# Editing an antibody Fv against a bacterial virulence factor domain-containing protein

The target is a virulence factor domain-containing protein from Bacteria: MATYKILYWQEVPSQIRAEDGEDEITLPMPPKFMERIDQLATQRGLHGSDDYLAQWRWSDEEEREGSAQEVAEAVKAELESNCP

The starting Fv, numbered sequentially along its heavy (H:) and light (L:) chains, is: VH: DVQLQESGPSLVKPSQTLSLTCSVTGDSIAKRKWSWIRKFPGNRLEYMGYVSKDGDTDYNPSLKSRISITRDTSKNQYYLDLNSVTTEDTATYYCANRRLRYWGQGTLVTVSA VL: DIVLTQSPATLSVTPGNSVSLSCRASQSVYMNLHWYQQKSHESPRLLIKFANELASGIPSRFSGSGSGTDFTLSINSVETEDFGMYFCQQSYDRPFTFGGGTKLEIK

Here is the predicted structure of the unmutated complex.
């Protein structure tokens, strides 16, 4: 059993952090997600400002069966499949 | 705040067992994984292993035949035993939590005839 | 075991200047790379976790960057209390391993 959370910039995921007791693993999303964040920040007038930095947030923690590594990899794959 | 403190002999003879105690305050050892790390002369750090909340262990393969990490939850202490030591085991020994956030002050153990 | 190679071995700096320390992993550790400071006669102190996350109580002049195999610790405007050893450590694969260290010393 592991818990995980996702770091978002507004609606875009950037990394997953999972833990299973004391072990903790962080996986980044593929580079295209940071490219999307940069694009949206420009479109929404937020690039290079305190308002941009304020958009980073961690999701609530959720539980899933598996090791921290297995859960982080599964969540990453799901987020990749859901992003156009 | 979690605090860790190593104790034990500072001198051990070759072929003997090096035995150290880590005393933990500010947290229950029954809830967490707890580690031993050592630092050799020349600043090389080696992660030795940990004991989990259920008493299960995970050891560095380089030490697997010689290392034992145990605990006594009633004393809030955990222990390192390293068998059959040589002068190459001379190091400063640290106890720490699994994530290596909280460290003890370290204790130098010299292995010498 | 994942080998972490730190460079330079020694870095001499005048207080007030900025420096960067390098850590290279023998295989990807993703973001699972942490930085520690160790001063003489002290235990290691966590500075940066997960490549770029500043640990609690650490001054903002410290920062980290990188992912995968190449990582950098940066110190803006080095202060006299910053001199000592700096180690990287990976938590991606067992056993945890440490770099060989960089000594930061006064020029």
């Amino acid at each position: 059993m592991a818990t995980y959370k996702i770091l978002y910039w507004q609606e875009v995921p950037s990394q997953i952090r999972a833990e299973d007791g004391e072990d903790e693993i962080t996986l980044p999303m593929p580079p295209k997600f940071m490219e999307r964040i940069d694009q949206l920040a420009t479109q929404r007038g937020l690039h290079g400002s305190d308002d941009y930095l304020a958009q980073w947030r961690w999701s609530d923690e959720e539980e899933r069966e598996g090791s921290a590594q297995e859960v982080a990899e599964a969540v990453k794959a799901e987020l990749e499949s859901n992003c156009p | 705040d979690v605090q860790l403190q190593e104790s034990g002999p500072s001198l051990v003879k070759p072929s003997q067992t090096l035995s150290l105690t880590c005393s933990v305050t500010g947290d229950s050892i029954a809830k967490r994984k707890w580690s031993w790390i050592r630092k050799f002369p020349g600043n090389r750090l080696e992660y030795m292993g940990y004991v989990s909340k259920d008493g299960d262990t995970d050891y560095n393969p380089s030490l697997k035949s010689r290392i034992s990490i145990t605990r006594d939850t009633s004393k809030n202490q955990y222990y390192l035993d390293l068998n059959s030591v040589t002068t190459e085991d001379t190091a400063t020994y640290y106890c720490a939590n699994r994530r290596l956030r909280y460290w003890g002050q370290g204790t130098l153990v010299t292995v010498s005839a | 075991d994942i080998v972490l190679t730190q460079s330079p071995a020694t870095l001499s700096v005048t207080p007030g200047n900025s420096v960067s320390l390098s850590c290279r992993a023998s295989q990807s550790v993703y973001m699972n790379l942490h930085w520690y400071q160790q001063k003489s006669h002290e235990s290691p102190r966590l500075l940066i976790k997960f490549a770029n996350e500043l640990a609690s109580g650490i001054p903002s002049r410290f920062s980290g960057s990188g992912s995968g195999t190449d990582f950098t610790l940066s110190i803006n405007s080095v202060e006299t209390e910053d001199f000592g050893m700096y180690f990287c450590q990976q938590s991606y694969d067992r056993p945890f391993t440490f770099g060989g260290g960089t000594k930061l010393e006064i020029k």

All structures and effects described here are computational predictions, and none has been confirmed by experiment.

## Step 1: L:Y30F/L:M31V/L:F50W

These edits alter L:Tyr30 and L:Met31 in CDR-L1 and L:Phe50 in CDR-L2, whose contacts are unknown because the starting Fv cannot be placed reliably. When introduced together, they improve predicted binding, and this variant becomes the parent sequence.

L:Phe30 lies against target residues Gln15, Thr26, Leu27 and Pro28, L:Val31 meets Thr26, and L:Trp50 covers Arg17, Glu24, Ile25 and Thr26. Broad rings plausibly suit this largely strand-built surface, though no single edit can be credited.

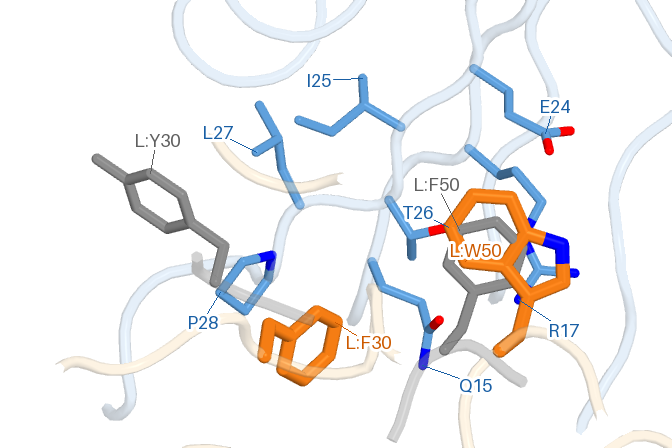
L:F50W and L:Y30F near Gln15, Arg17 and Glu24 to Pro28, with old side chains in gray, new ones in orange and target residues in blue. Only one of the repeated predictions is pictured each time, with dashes for its possible hydrogen bonds; the text goes by what most predictions agree on, which may be fewer bonds.

## Step 2: L:N32D

L:Asn32 in CDR-L1 rests on Thr26 and hydrogen-bonds to its backbone. When L:N32D is modeled, the complex is strongly destabilized, and the parent sequence stays.

No dependable pose remains. Aspartate has nearly the shape of asparagine but lacks its hydrogen-bond donor and brings negative charge to an acidic target. Either difference could be responsible.

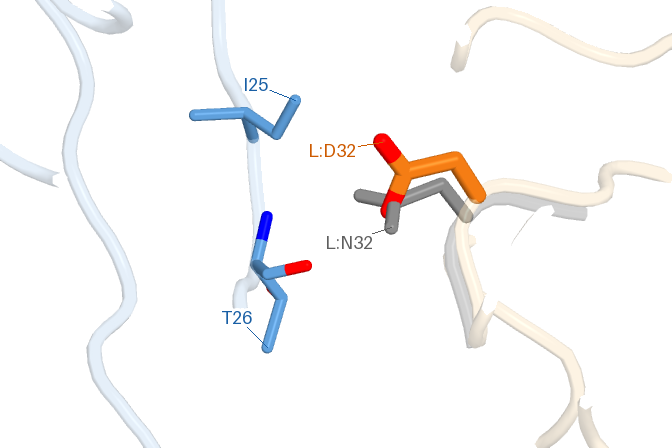
L:N32D overlaid on the parent pose, beside Ile25 and Thr26.

## Step 3: L:F30M

The ring of L:Phe30 contacts Gln15, Thr26, Leu27 and Pro28. With L:F30M, the binder is expected to bind far less tightly, so phenylalanine is kept.

The binding mode becomes uncertain. Methionine is also hydrophobic, but its flexible chain probably cannot replace a rigid, flat face.

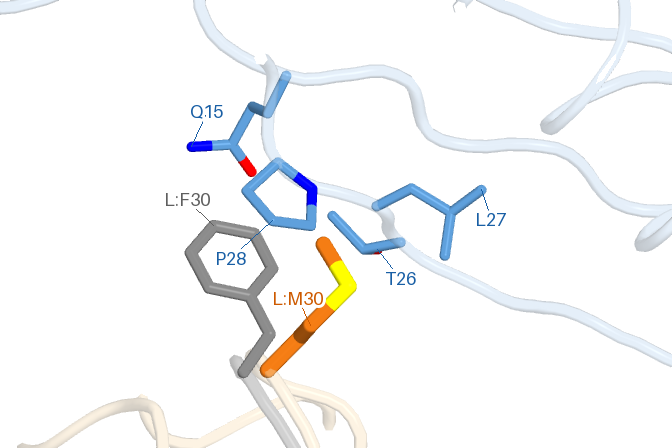
L:F30M overlaid on the parent pose, with Gln15, Thr26, Leu27 and Pro28.

## Step 4: L:N32L/L:W50D/L:Y92M

L:Asn32 bonds to the Thr26 backbone, L:Trp50 spans Arg17 and Glu24 to Thr26, and L:Tyr92 in CDR-L3 grazes Ile25 and Leu27. The predicted verdict on L:N32L/L:W50D/L:Y92M is sharply reduced binding, and the set is dropped.

The Fv has no clear placement. Leucine cannot make the side-chain hydrogen bond, and aspartate trades a large ring for a charge near Glu24. Both are plausible causes, but their effects are not separated.

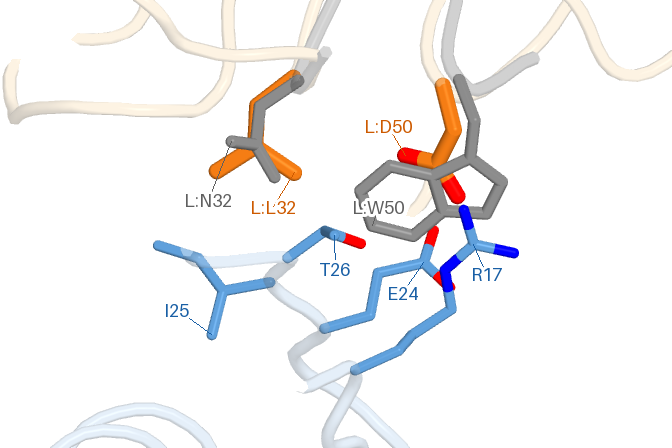
L:W50D and L:N32L overlaid on the parent pose, with Arg17, Glu24, Ile25 and Thr26.

## Step 5: H:R99K/L:Y92M

H:Arg99 in CDR-H3 forms salt bridges with Glu19 and Glu24, lies along Gly21 and Glu22, and bonds to the Glu22 backbone. L:Tyr92 only skims Ile25 and Leu27. When H:R99K/L:Y92M is evaluated, the computed call is favorable, and both edits enter the parent sequence.

Lysine keeps both salt bridges but loses the backbone bond, while methionine stays as peripheral as tyrosine. The contacts do not explain the gain or show which edit supplies it.

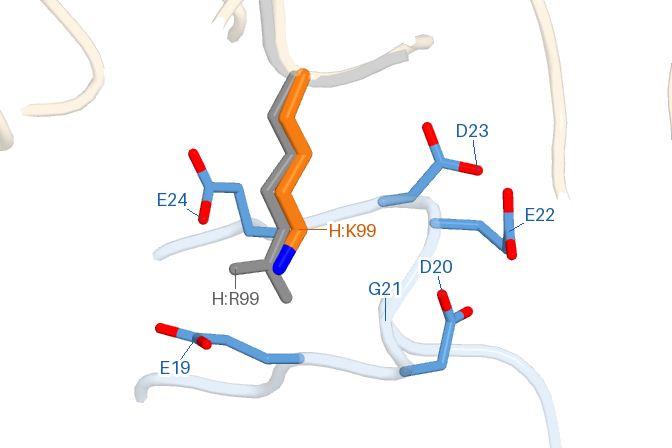
H:R99K beside the target segment from Glu19 to Glu24.

## Step 6: H:R101F

H:Arg101 in CDR-H3 makes a salt bridge with Glu24. Introduce H:R101F and the prediction is a steep decline in binding, so arginine remains.

Phenylalanine finds no lasting contact with the target. The likely cost is the loss of a positive charge beside the acidic Glu24.

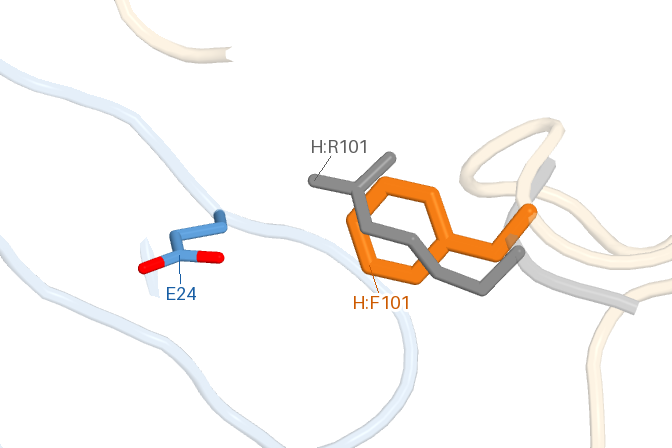
H:R101F and target residue Glu24.

## Step 7: L:A55M

L:Ala55 in CDR-L2 has no steady contact with the target. When introduced into this binder, L:A55M improves predicted binding and is carried forward.

Methionine does not engage the target either, but other contacts shift. The framework residue L:Lys49 gains a salt bridge with Glu24 as H:Arg101 loses its own. H:Lys99 gains a bond to the Asp20 backbone and contact with Asp23, while H:Arg32 leaves Glu22. The benefit seems indirect, perhaps arising from altered packing within the Fv.

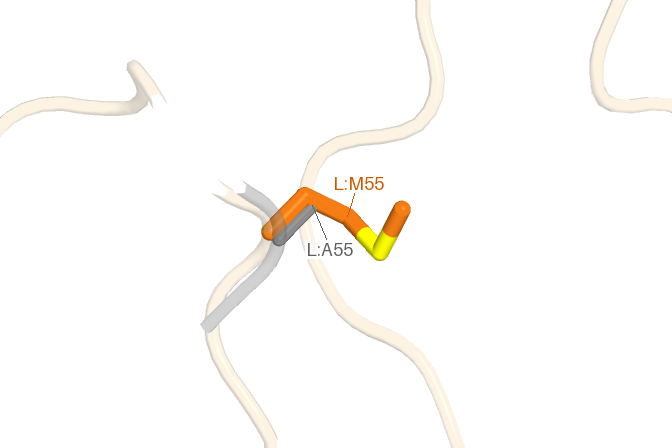
L:A55M, with no target residue near enough to be drawn.

## Step 8: L:F30Y

This edit adds a hydroxyl to the ring that lies on Gln15, Thr26, Leu27 and Pro28. When L:F30Y is modeled, the complex is greatly destabilized, and the parent sequence is unchanged.

Tyrosine keeps all those contacts and adds a hydrogen bond to Gln15, so the contacts alone do not account for the loss. The hydroxyl may cost more in lost hydration or crowding than its bond repays.

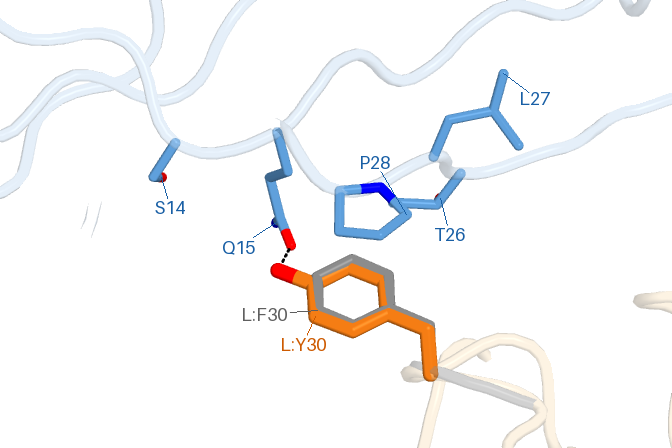
L:F30Y with Ser14, Gln15, Thr26, Leu27 and Pro28.

## Step 9: L:E53R

L:Glu53 in CDR-L2 forms a salt bridge with Arg17. With L:E53R, the binder is expected to bind much less tightly, and glutamate is retained.

The new arginine sits close to the target's Lys5 and Arg17, probably turning attraction into repulsion. A new backbone hydrogen bond between H:Lys53 and Glu22 does not compensate. Even an acidic target can have a patch that calls for negative charge.

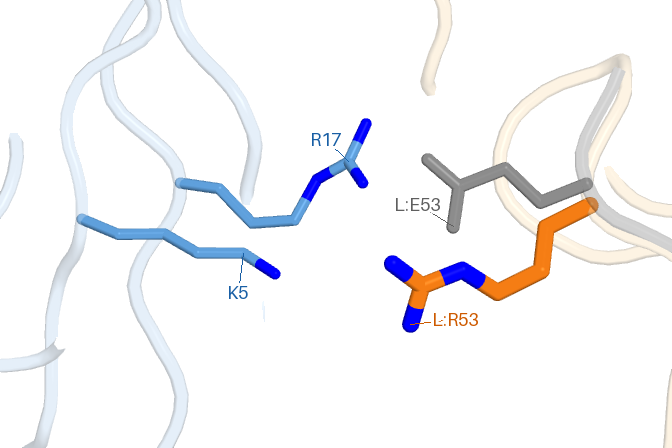
L:E53R with target residues Lys5 and Arg17.

## Step 10: H:R98N

H:Arg98 in CDR-H3 leans on Glu22 and forms a salt bridge with Asp23. The predicted verdict on H:R98N is improved binding, and the edit joins the parent sequence.

Asparagine gives up both interactions and hydrogen-bonds to Asp23, while H:Lys53 gains a backbone bond with Glu22. A compact, neutral side chain may let this target loop settle better among the surrounding basic residues.

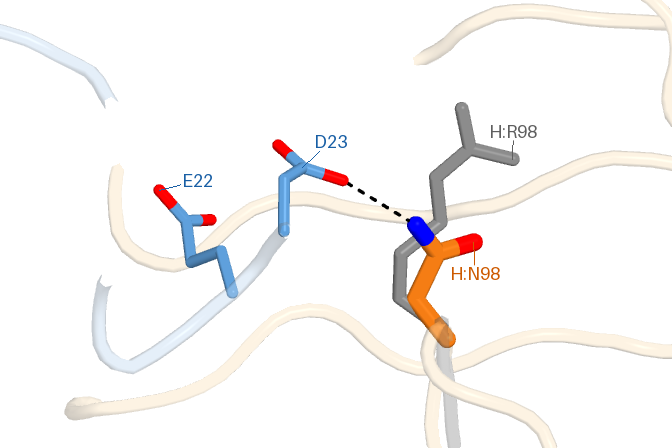
H:R98N with Glu22 and Asp23.

## Step 11: L:F30H/L:V31A/L:S91K

L:Phe30 covers Gln15 and Thr26 to Pro28, L:Val31 touches Thr26, and L:Ser91 in CDR-L3 brushes Ile25. When L:F30H/L:V31A/L:S91K is evaluated, the computed call is strongly unfavorable, and none of the edits is kept.

No reliable pose emerges. Histidine and alanine offer less nonpolar surface, and lysine brings a long, charged chain near Ile25. Any of these could contribute.

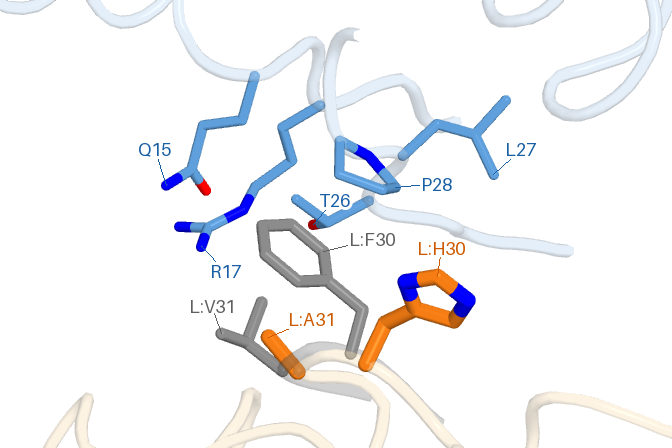
L:F30H and L:V31A overlaid on the parent pose, with Gln15, Arg17 and Thr26 to Pro28.

## Step 12: H:S52R/L:N32L/L:S91T

H:Ser52 in CDR-H2 lightly touches Glu22, L:Asn32 bonds to the Thr26 backbone, and L:Ser91 grazes Ile25. Introduce H:S52R/L:N32L/L:S91T and the prediction is a large decline in binding, so the parent sequence stands.

The pose is again unresolved. Every variant so far that replaces L:Asn32 shares this result, which suggests that its amide matters, although crowding at the two serine positions is also possible.

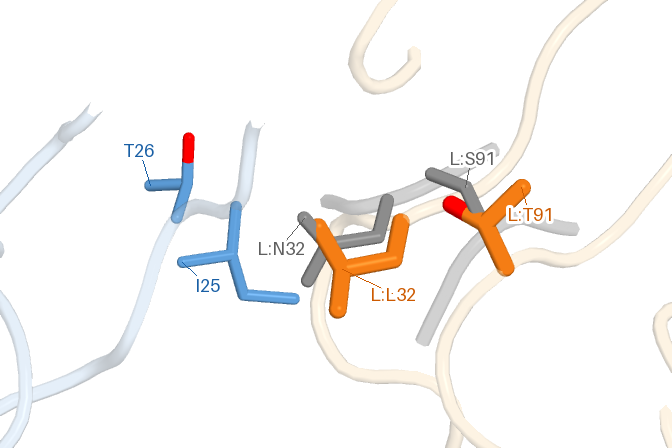
L:N32L and L:S91T overlaid on the parent pose, with Ile25 and Thr26.

## Step 13: H:K99R/L:E53R

H:Lys99 pairs with Glu19, bonds to the Asp20 backbone and lies along Glu22 to Glu24, while L:Glu53 pairs with Arg17. When introduced together, H:K99R and L:E53R severely impair predicted binding, and both are discarded.

H:Arg99 keeps the Asp20 bond and bridges Glu19 and Glu24, but leaves Glu22 and Asp23. L:Arg53 has no stable partner. L:E53R was very costly alone and could explain the loss, so this step says little about position H:99.

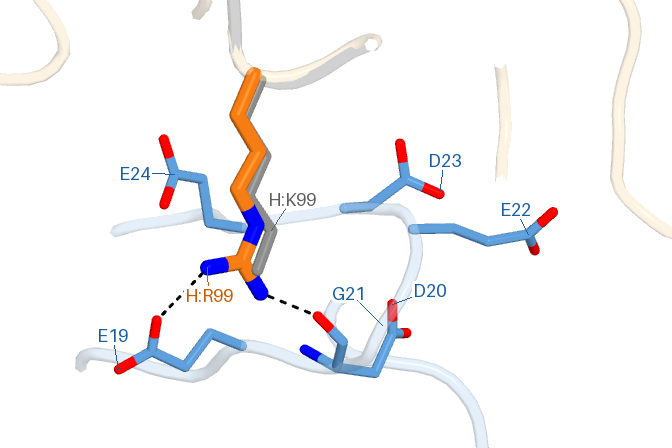
H:K99R beside Glu19 to Glu24.

## Step 14: H:N98R/L:F30Y/L:W50F

H:Asn98 bonds to Asp23, L:Phe30 covers Gln15 and Thr26 to Pro28, and L:Trp50 covers Arg17 and Glu24 to Thr26. When H:N98R/L:F30Y/L:W50F is modeled, the complex is heavily destabilized, and the set is not adopted.

Arginine contacts Glu22 and restores the Asp23 salt bridge, both rings keep their neighbors, and tyrosine bonds to Gln15. The backbone bond with Glu22 passes from H:Lys53 to H:Lys33, which loses its packing against Asp23, and H:Arg32 leaves Gly21. Undoing the gain of step 10 and repeating step 8 probably both contribute.

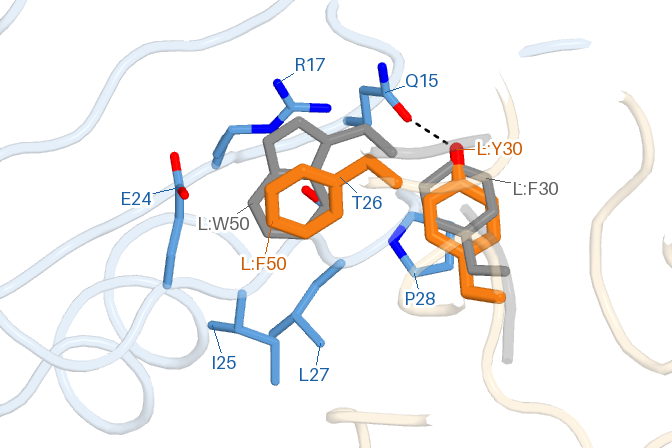
L:F30Y and L:W50F with Gln15, Arg17 and Glu24 to Pro28.

## Step 15: L:F30Y/L:W50F

Here only the two rings change, L:Phe30 over Gln15 and Thr26 to Pro28, and L:Trp50 over Arg17 and Glu24 to Thr26. With L:F30Y/L:W50F, the binder is expected to bind far less tightly, and the parent sequence is kept.

Both rings retain their partners and tyrosine again bonds to Gln15, while H:Lys99 loses contact with Glu24. Since L:F30Y alone causes a large loss, any cost of the smaller ring at L:50 remains unknown.

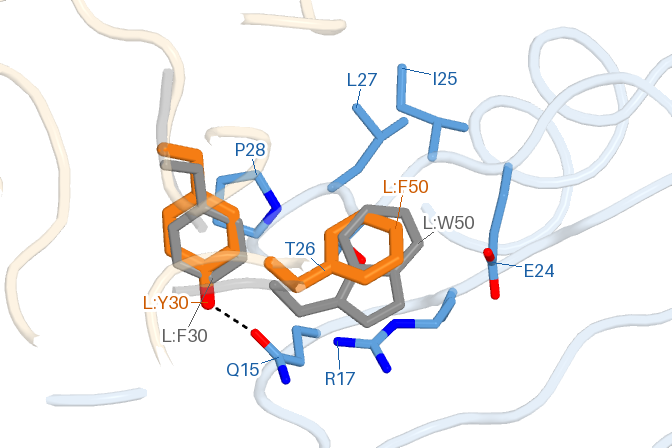
The L:F30Y/L:W50F pair against Gln15, Arg17 and Glu24 to Pro28.

## Step 16: L:E53D

This edit shortens L:Glu53, the salt-bridge partner of Arg17, by one carbon. The predicted verdict on L:E53D is reduced binding, and glutamate stays.

Aspartate preserves the salt bridge, and the loss is milder than with arginine. Charge appears to matter most here, with the longer glutamate probably reaching Arg17 in a better geometry.

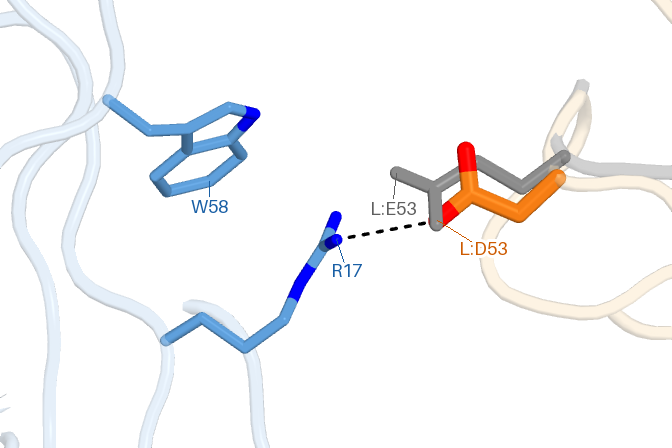
L:E53D with Arg17 and Trp58.

## The resulting design

The best design is that of step 10, carrying H:R98N/H:R99K and L:Y30F/L:M31V/L:F50W/L:A55M/L:Y92M. It has a confidently modeled interface and is predicted to bind far better than the starting Fv.

Its sequence is: VH: DVQLQESGPSLVKPSQTLSLTCSVTGDSIAKRKWSWIRKFPGNRLEYMGYVSKDGDTDYNPSLKSRISITRDTSKNQYYLDLNSVTTEDTATYYCANNKLRYWGQGTLVTVSA VL: DIVLTQSPATLSVTPGNSVSLSCRASQSVFVNLHWYQQKSHESPRLLIKWANELMSGIPSRFSGSGSGTDFTLSINSVETEDFGMYFCQQSMDRPFTFGGGTKLEIK

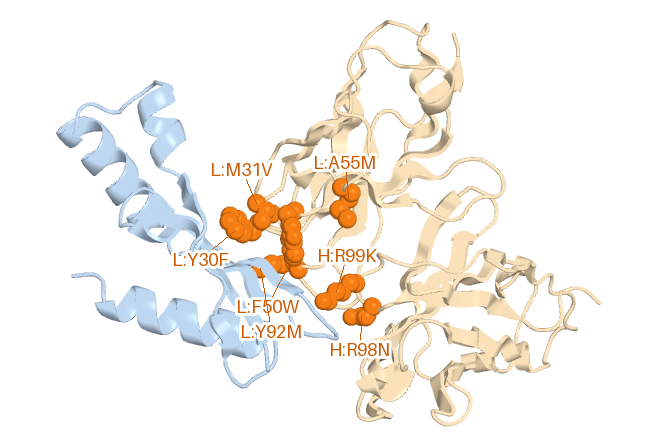
The whole final complex, with the target in pale blue, the binder in pale orange and side chains that differ from the start as orange spheres.

## What this target wants from a binder

Over the strands and Pro28, the predictions favor phenylalanine at L:30 and a hydrogen-bonding amide at L:32 for the Thr26 backbone. L:Val31 and L:Trp50 complete this surface, though neither was tested alone. Arg17 calls for an acid at L:53, with glutamate preferred to aspartate.

Around the acidic stretch from Glu19 to Glu24, the predictions favor well-placed basic and polar groups. H:Lys99 pairs with Glu19, H:Lys33 with Asp23 and L:Lys49 with Glu24, while H:Arg32 and H:Lys53 meet Gly21 and Glu22. Neutral asparagine outperforms arginine at H:98, and methionine at L:55 helps without a direct contact.

The changes to avoid are tyrosine or methionine at L:30, replacement of L:Asn32, positive charge at L:53 and phenylalanine in place of H:Arg101. In these models, an extra hydrogen bond or salt bridge does not by itself make a better design.